User: What chemical problem does this site on a DUF5069 domain-containing protein from an unclassified Nitrospira pose?

Expert: It sets a helix rich in acidic side chains beside loops offering backbone groups and nonpolar patches. A binder must replace the water around those polar groups with suitable partners while fitting the surface between them.

User: Here is the target: MLPFCPDNKVMTKRMTTESSQDWRSQLRDIYEQAVHRFEQGRRGLEPVVGHEALAFLDSIGTSAQELYDFVEDWVEDGEPDFESVAAMTDVRRAYFLTVQEGKPSNTVIPSATLPSGYAEMGGYRWLPRIIAKARAKLRGELAPDIMFGCGADRPFLRSVNMEPAEFLKTVWDAGTDDRAILDAVQQKAVPVSADQGVRHD

And the starting 78-residue minibinder: GQLTFEQLLRLAGDPGNNEFILDYLRRRTAEERYKIKRATRHAMQILGGDPRINAALTNLGRLVDQANAEDAARQAAQ

Computed backbone of the complex, before any changes:
Amino acid sequence: MLPFCPDNKVMTKRMTTESSQDWRSQLRDIYEQAVHRFEQGRRGLEPVVGHEALAFLDSIGTSAQELYDFVEDWVEDGEPDFESVAAMTDVRRAYFLTVQEGKPSNTVIPSATLPSGYAEMGGYRWLPRIIAKARAKLRGELAPDIMFGCGADRPFLRSVNMEPAEFLKTVWDAGTDDRAILDAVQQKAVPVSADQGVRHD
Amino acid sequence: GQLTFEQLLRLAGDPGNNEFILDYLRRRTAEERYKIKRATRHAMQILGGDPRINAALTNLGRLVDQANAEDAARQAAQ
């Protein structure tokens, strides 16, 4: 073994292994393996996600349950794809590492305390519930039986022209200001056509 | 015969039905129990903010898990 490498590839590699893109590549490997295991008929957290993934998932602020739910929905419903999963995970990871300083919350928000799916805000049915879910997702406080980006969240967000990760970031930026979230949703929901939306109100 | 998910959920709202539900679930295949569990989880996403529905969904999910655990223990003993 050489005690010193004369070229700077070692130093460059250490810099690149500390980049945010290394976690995304590792998440992709774990996600694709879990999809394969699920397609082979495995069910449940350990048979699908595996013990070997837990330390990594913890290090980026997510969980086996959250990954399993994404994988299950992908296989059963055809969404969300990995790019959407990674984008949502990126927002949660950033919150975990910056706001929470890498320290997990000890709180779990009971699913029975979430707003009703029939609740409305500014005429948007579902919005109070998905805001509460997004806040819990950001803090890593979702109950195991609740999924942010679920089969009800995804159609709601499409109806207002928002991606799930975009909505998480909007909620993060707004803090406790529900009005700011409503304003952002209203802006995204308006069809963007320069000639039709601007001139003929 | 087979019960719909809505019938199972209505039954799960009353703990007095737990043994009936569990016996029904024991007679399902593993894949059928999986589909019931997935329906329970889907309904939790939509309706879980209603405390009565949440309790029924939680109870039904627990009974599915119990039936699955019994099946796994039986297979491990073989």

How should I read the results?

Expert: All structures and effects on binding are computed, not measured. Each trial edits the incumbent, the best binder so far, and is compared with it.

User: The first trial is Tyr34Asn/Met44Gln, both in binder helix 3. What happens?

Expert: Predicted affinity decreases sharply. Tyr34 originally rests against target Arg43 and hydrogen-bonds to target Glu72 and Glu76, while Met44 lies against target Asp145. Asparagine probably lacks tyrosine's reach, but the variant has no reliable placement to confirm that.

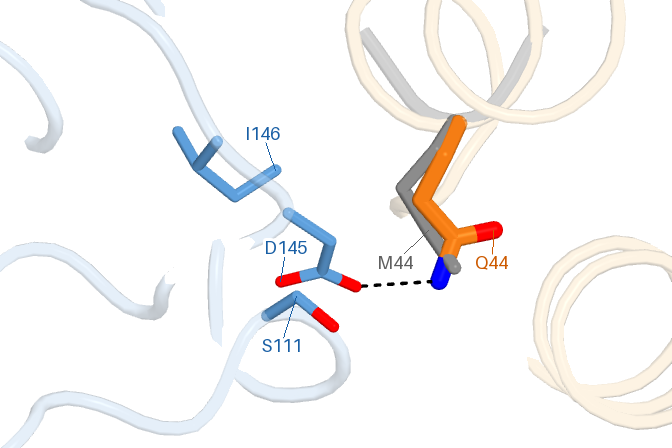
Met44Gln near target Ser111, Asp145 and Ile146, with the old side chain gray, the new one orange and target residues blue. Only one of the repeated predictions is pictured each time, with dashes for its possible hydrogen bonds; only those that persist from model to model count as bonds in the text.

User: What about Tyr34Asn/Gln45Ala?

Expert: The modelled interaction gets much weaker. Gln45, in helix 3, hydrogen-bonds to the target backbone at Asp145 and Met147 and nestles against target Ile146 and Cys150. Alanine has no side-chain amide to offer, though the docking is uncertain and Tyr34 changes too.

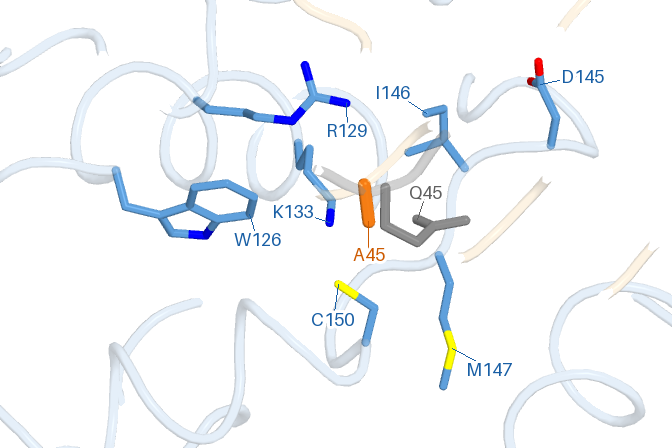
Gln45Ala with target Arg129, Asp145, Ile146, Met147 and Cys150.

User: And His42Ser/Leu47Gln, in the same helix?

Expert: It underperforms badly in silico. His42's faint contact with target Asp73 disappears, and where Leu47 sits against target Tyr118, glutamine only grazes it. Binder Glu31 gains a salt bridge to target Arg43, but binder Asn54 loses target Ser111 and Ala112, and Met44 loses target Asp145. A polar amide may suit the aromatic surface less than leucine does.

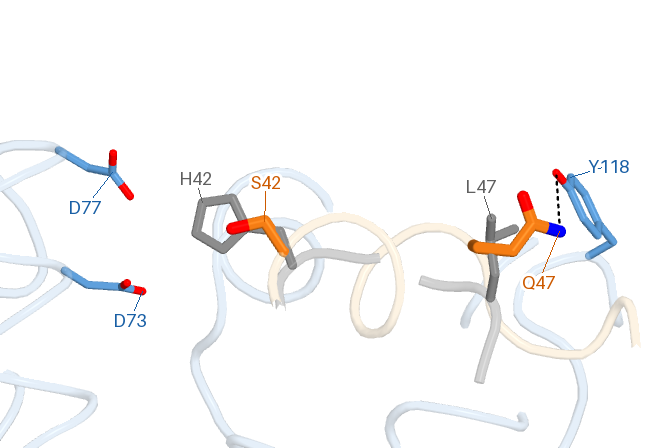
Leu47Gln and His42Ser with target Asp73, Asp77 and Tyr118.

User: How does Ile46Asn/Asn54Phe fare?

Expert: It is computed to be strongly unfavorable, with no dependable bound arrangement. Ile46, in helix 3, brushes target Trp126 and Ala152. Asn54, in helix 4, hydrogen-bonds to target Ser111, which a phenylalanine side chain cannot do.

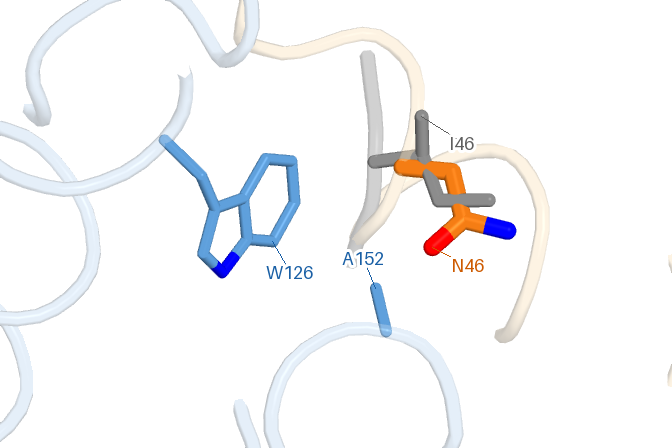
Ile46Asn beside target Trp126 and Ala152.

User: What does Tyr34Lys/Arg41Leu do?

Expert: Predicted affinity decreases steeply, and the placement becomes unreliable. Leucine removes the charge behind the salt bridge from Arg41, in helix 3, to target Asp69. Lysine could pair with nearby glutamates, but lacks Tyr34's flat packing surface.

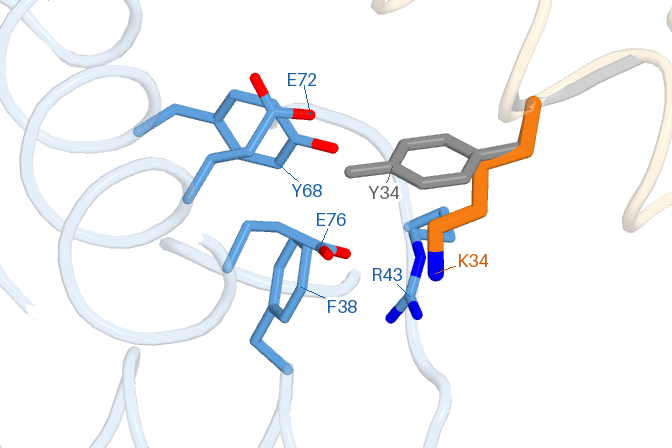
Tyr34Lys laid onto the earlier design's pose, with target Arg43, Glu72 and Glu76.

User: And Ile46Tyr/Asn54Met?

Expert: The modelled interaction gets far weaker, without a trustworthy structure. Tyrosine may crowd the space Ile46 occupies, and methionine gives up the amide that suits target Ser111's hydroxyl. Either could be responsible.

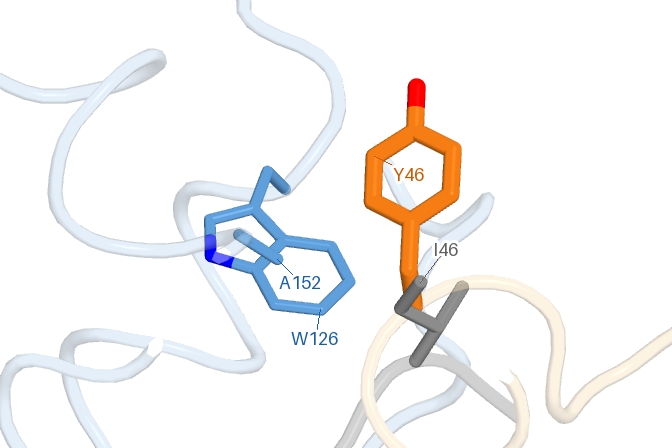
Ile46Tyr beside target Trp126 and Ala152.

User: What comes of Arg38His/Leu47His?

Expert: It greatly underperforms in silico. Arg38, in helix 3, forms salt bridges with target Glu72, Asp73 and Asp77. Shorter and mostly neutral, histidine probably cannot serve that cluster, and it also makes position 47 more polar. The new contacts are uncertain.

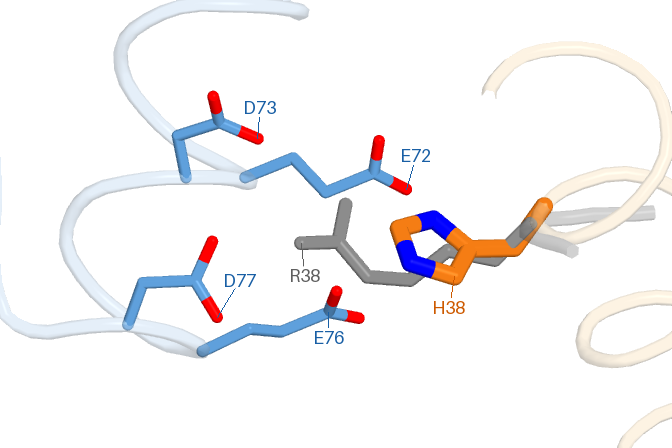
Arg38His facing target Glu72, Asp73, Glu76 and Asp77.

User: How about Glu31Ile/Gln45Met?

Expert: The pair is computed to be highly unfavorable and finds no convincing fit. Glu31, in helix 3, only skims target Arg43. Methionine roughly matches Gln45's length but lacks its amide, suggesting that filling the space is insufficient.

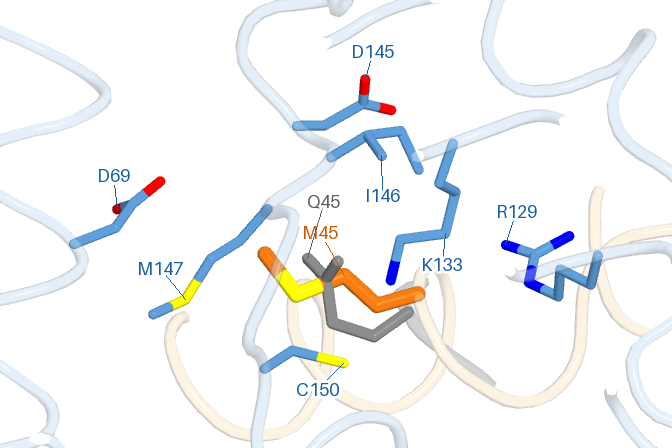
Gln45Met with target Asp145, Ile146, Met147 and Cys150.

User: And Met44Trp/Ile46Leu?

Expert: Predicted affinity decreases substantially. Trp44 keeps the backbone hydrogen bond to target Arg129 but loses the packing against target Asp145, while Leu46 remains peripheral. Gln45 loses target Asp145 and Ile146, Tyr34 trades its hydrogen bond to target Glu76 for one to target Tyr68, and Glu31 pairs with target Arg43. Reshaping Gln45's neighbors seems to unsettle it.

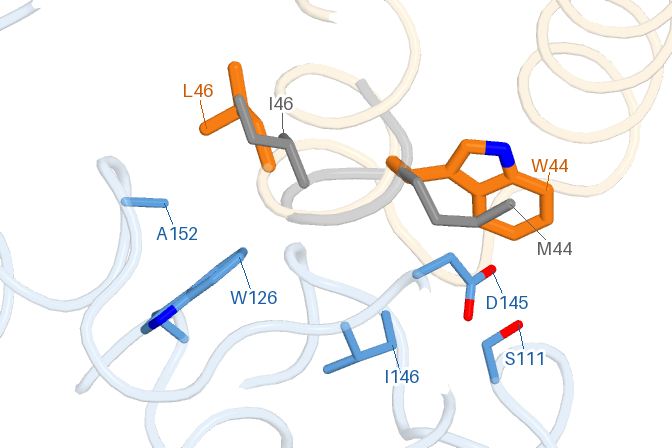
Met44Trp and Ile46Leu with target Trp126, Asp145, Ile146 and Ala152.

User: What happens with Gln45His/Asn54Asp?

Expert: The modelled interaction gets much weaker, leaving the docking in doubt. Histidine's rigid ring may miss the backbone groups Gln45 reaches. Aspartate keeps Asn54's shape, but swaps a hydrogen-bond donor for a charge near target Ser111.

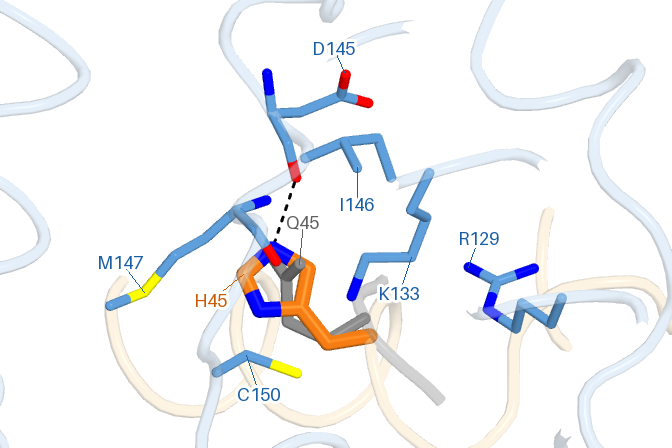
Gln45His with target Arg129, Asp145, Met147 and Cys150.

User: And Glu31Asp/Arg38His?

Expert: It underperforms by a wide margin in silico, with no credible placement. Shortening the peripheral Glu31 is a mild edit, so losing Arg38's salt bridges is the likelier cause, consistent with the earlier Arg38His trial.

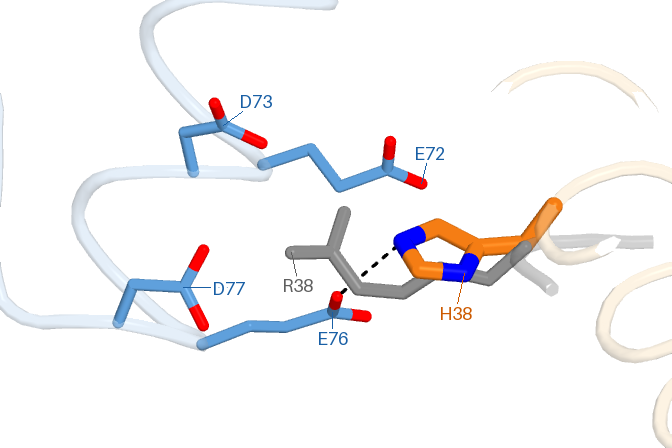
Arg38His opposite target Glu72, Asp73 and Asp77.

User: What about Arg28Gln/Leu47Tyr?

Expert: Predicted affinity increases, making this the incumbent. Position 28, in a binder loop, has no lasting target contact before or after. Tyr47 lies against target Tyr118 as leucine did, and Arg41 gains a hydrogen bond to the backbone of target Pro144. The broader ring may suit Tyr118, though neither edit is isolated.

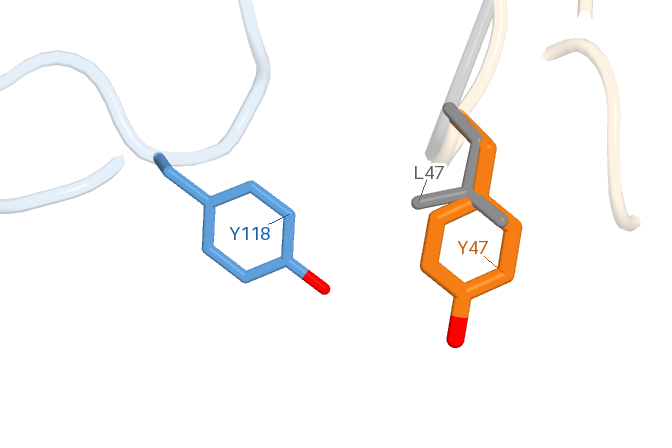
Leu47Tyr beside target Tyr118.

User: On that incumbent, how does Arg38Gln/Gln45Glu do?

Expert: It is computed to be severely unfavorable, and its placement is unreliable. Glutamine removes the positive charge facing the target's acidic helix. Glutamate cannot donate hydrogen bonds as Gln45 does, and target Asp145 may repel it.

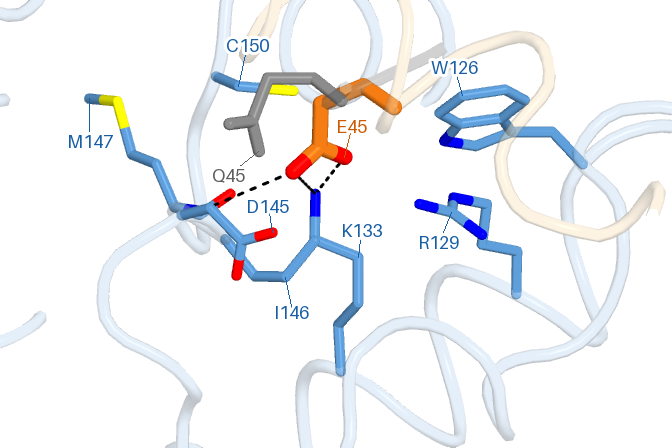
Gln45Glu with target Arg129, Lys133, Asp145 and Met147.

User: And Tyr34Ile/Gln45Thr?

Expert: The modelled interaction gets far weaker, with no well-defined complex. Isoleucine lacks the hydroxyl and ring of Tyr34, which in the incumbent also touches target Phe38. Threonine is polar but probably too short for Gln45's partners.

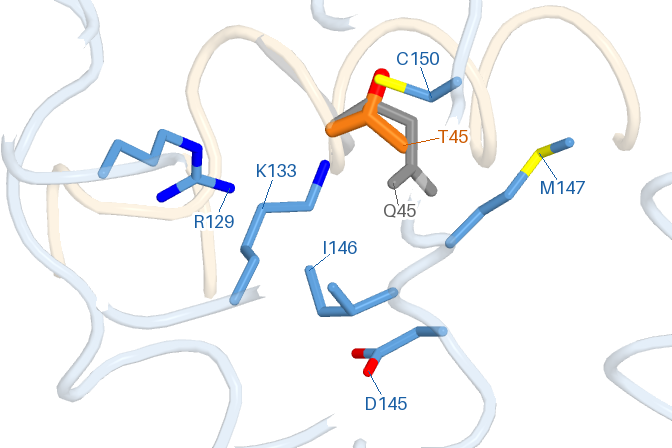
Gln45Thr laid onto the earlier design's pose, with target Asp145, Ile146 and Met147.

User: What does Gln7Glu/Gly49Ser do?

Expert: It outperforms the incumbent in silico and replaces it. Position 7, in helix 1, stays clear of the target. In a binder loop, Ser49 keeps glycine's light contacts, including target Leu114 through Ser116, and also brushes target Ser111 and Gly117. It may fill a small gap, but that evidence is thin.

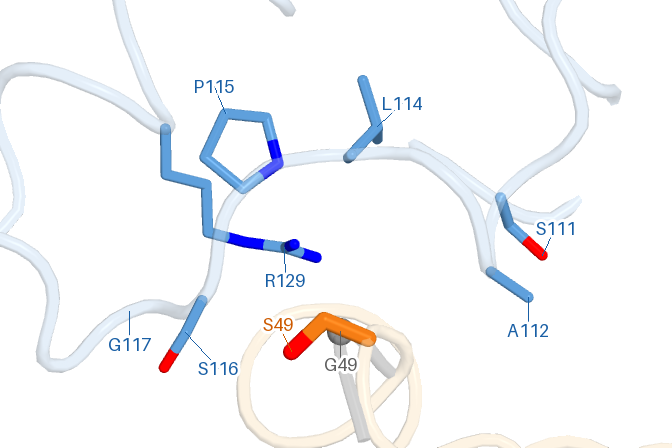
Gly49Ser with target Ser111, Leu114, Pro115, Ser116 and Gly117.

User: And His42Asn/Arg52Glu?

Expert: The modelled interaction gets stronger, so both edits join the incumbent. Neither position 42 nor position 52, in helix 4, holds a persistent target contact before or after, so contacts do not explain the gain.

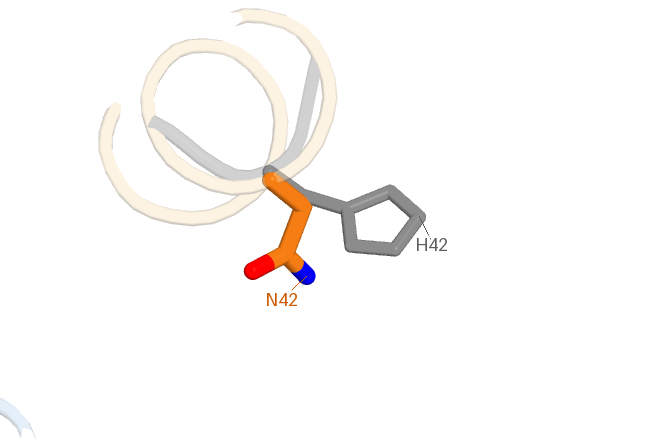
His42Asn, with no target residue close enough to be drawn.

User: How does Gln45His/Gln75Arg fare?

Expert: Predicted affinity decreases sharply, and the docking turns uncertain. Gln75, in helix 4, sits away from the interface, so suspicion again falls on replacing Gln45's amide.

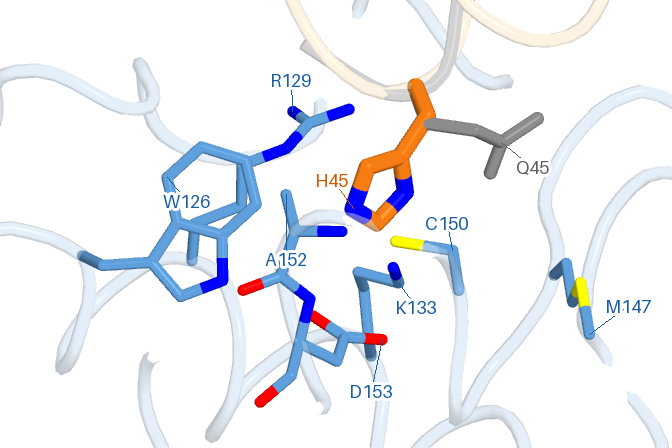
Gln45His laid onto the earlier design's pose, with target Arg129, Met147 and Cys150.

User: Which design is best overall?

Expert: The incumbent carrying Gln7Glu/Arg28Gln/His42Asn/Leu47Tyr/Gly49Ser/Arg52Glu far outperforms the start in silico, with a confidently modelled interface.

Its sequence is: GQLTFEELLRLAGDPGNNEFILDYLRRQTAEERYKIKRATRNAMQIYGSDPEINAALTNLGRLVDQANAEDAARQAAQ

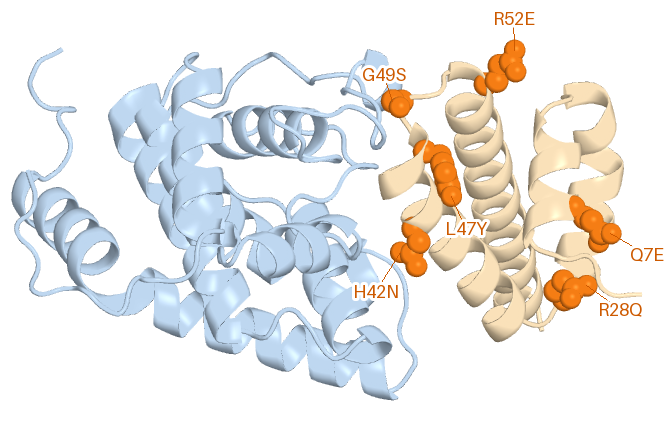
The final complex, with the target pale blue, the binder pale orange and side chains that differ from the start as orange spheres.

User: So what does this target want from a binder?

Expert: The predictions favor preserving the polar anchors of binder helix 3. Position 34 calls for a ring with a hydroxyl, reaching target Glu72 and Glu76. Positions 38 and 41 suit long, positive side chains, facing the target's Glu72/Asp73/Asp77 cluster and Asp69 respectively. Position 45 favors glutamine's long, neutral amide for the target backbone at Asp145 and Met147. Flexible Met44 against target Asp145 and polar Asn54 beside target Ser111 support them.

Predicted gains come around the edges, with tyrosine at 47, serine at 49 and edits outside the interface, although Tyr47 is not among the final model's main contacts. Because every edit comes paired, individual preferences remain inferences. The predictions argue against shortening the anchors, neutralizing the arginines, replacing the amides at 45 and 54, or reshaping positions 44 and 46.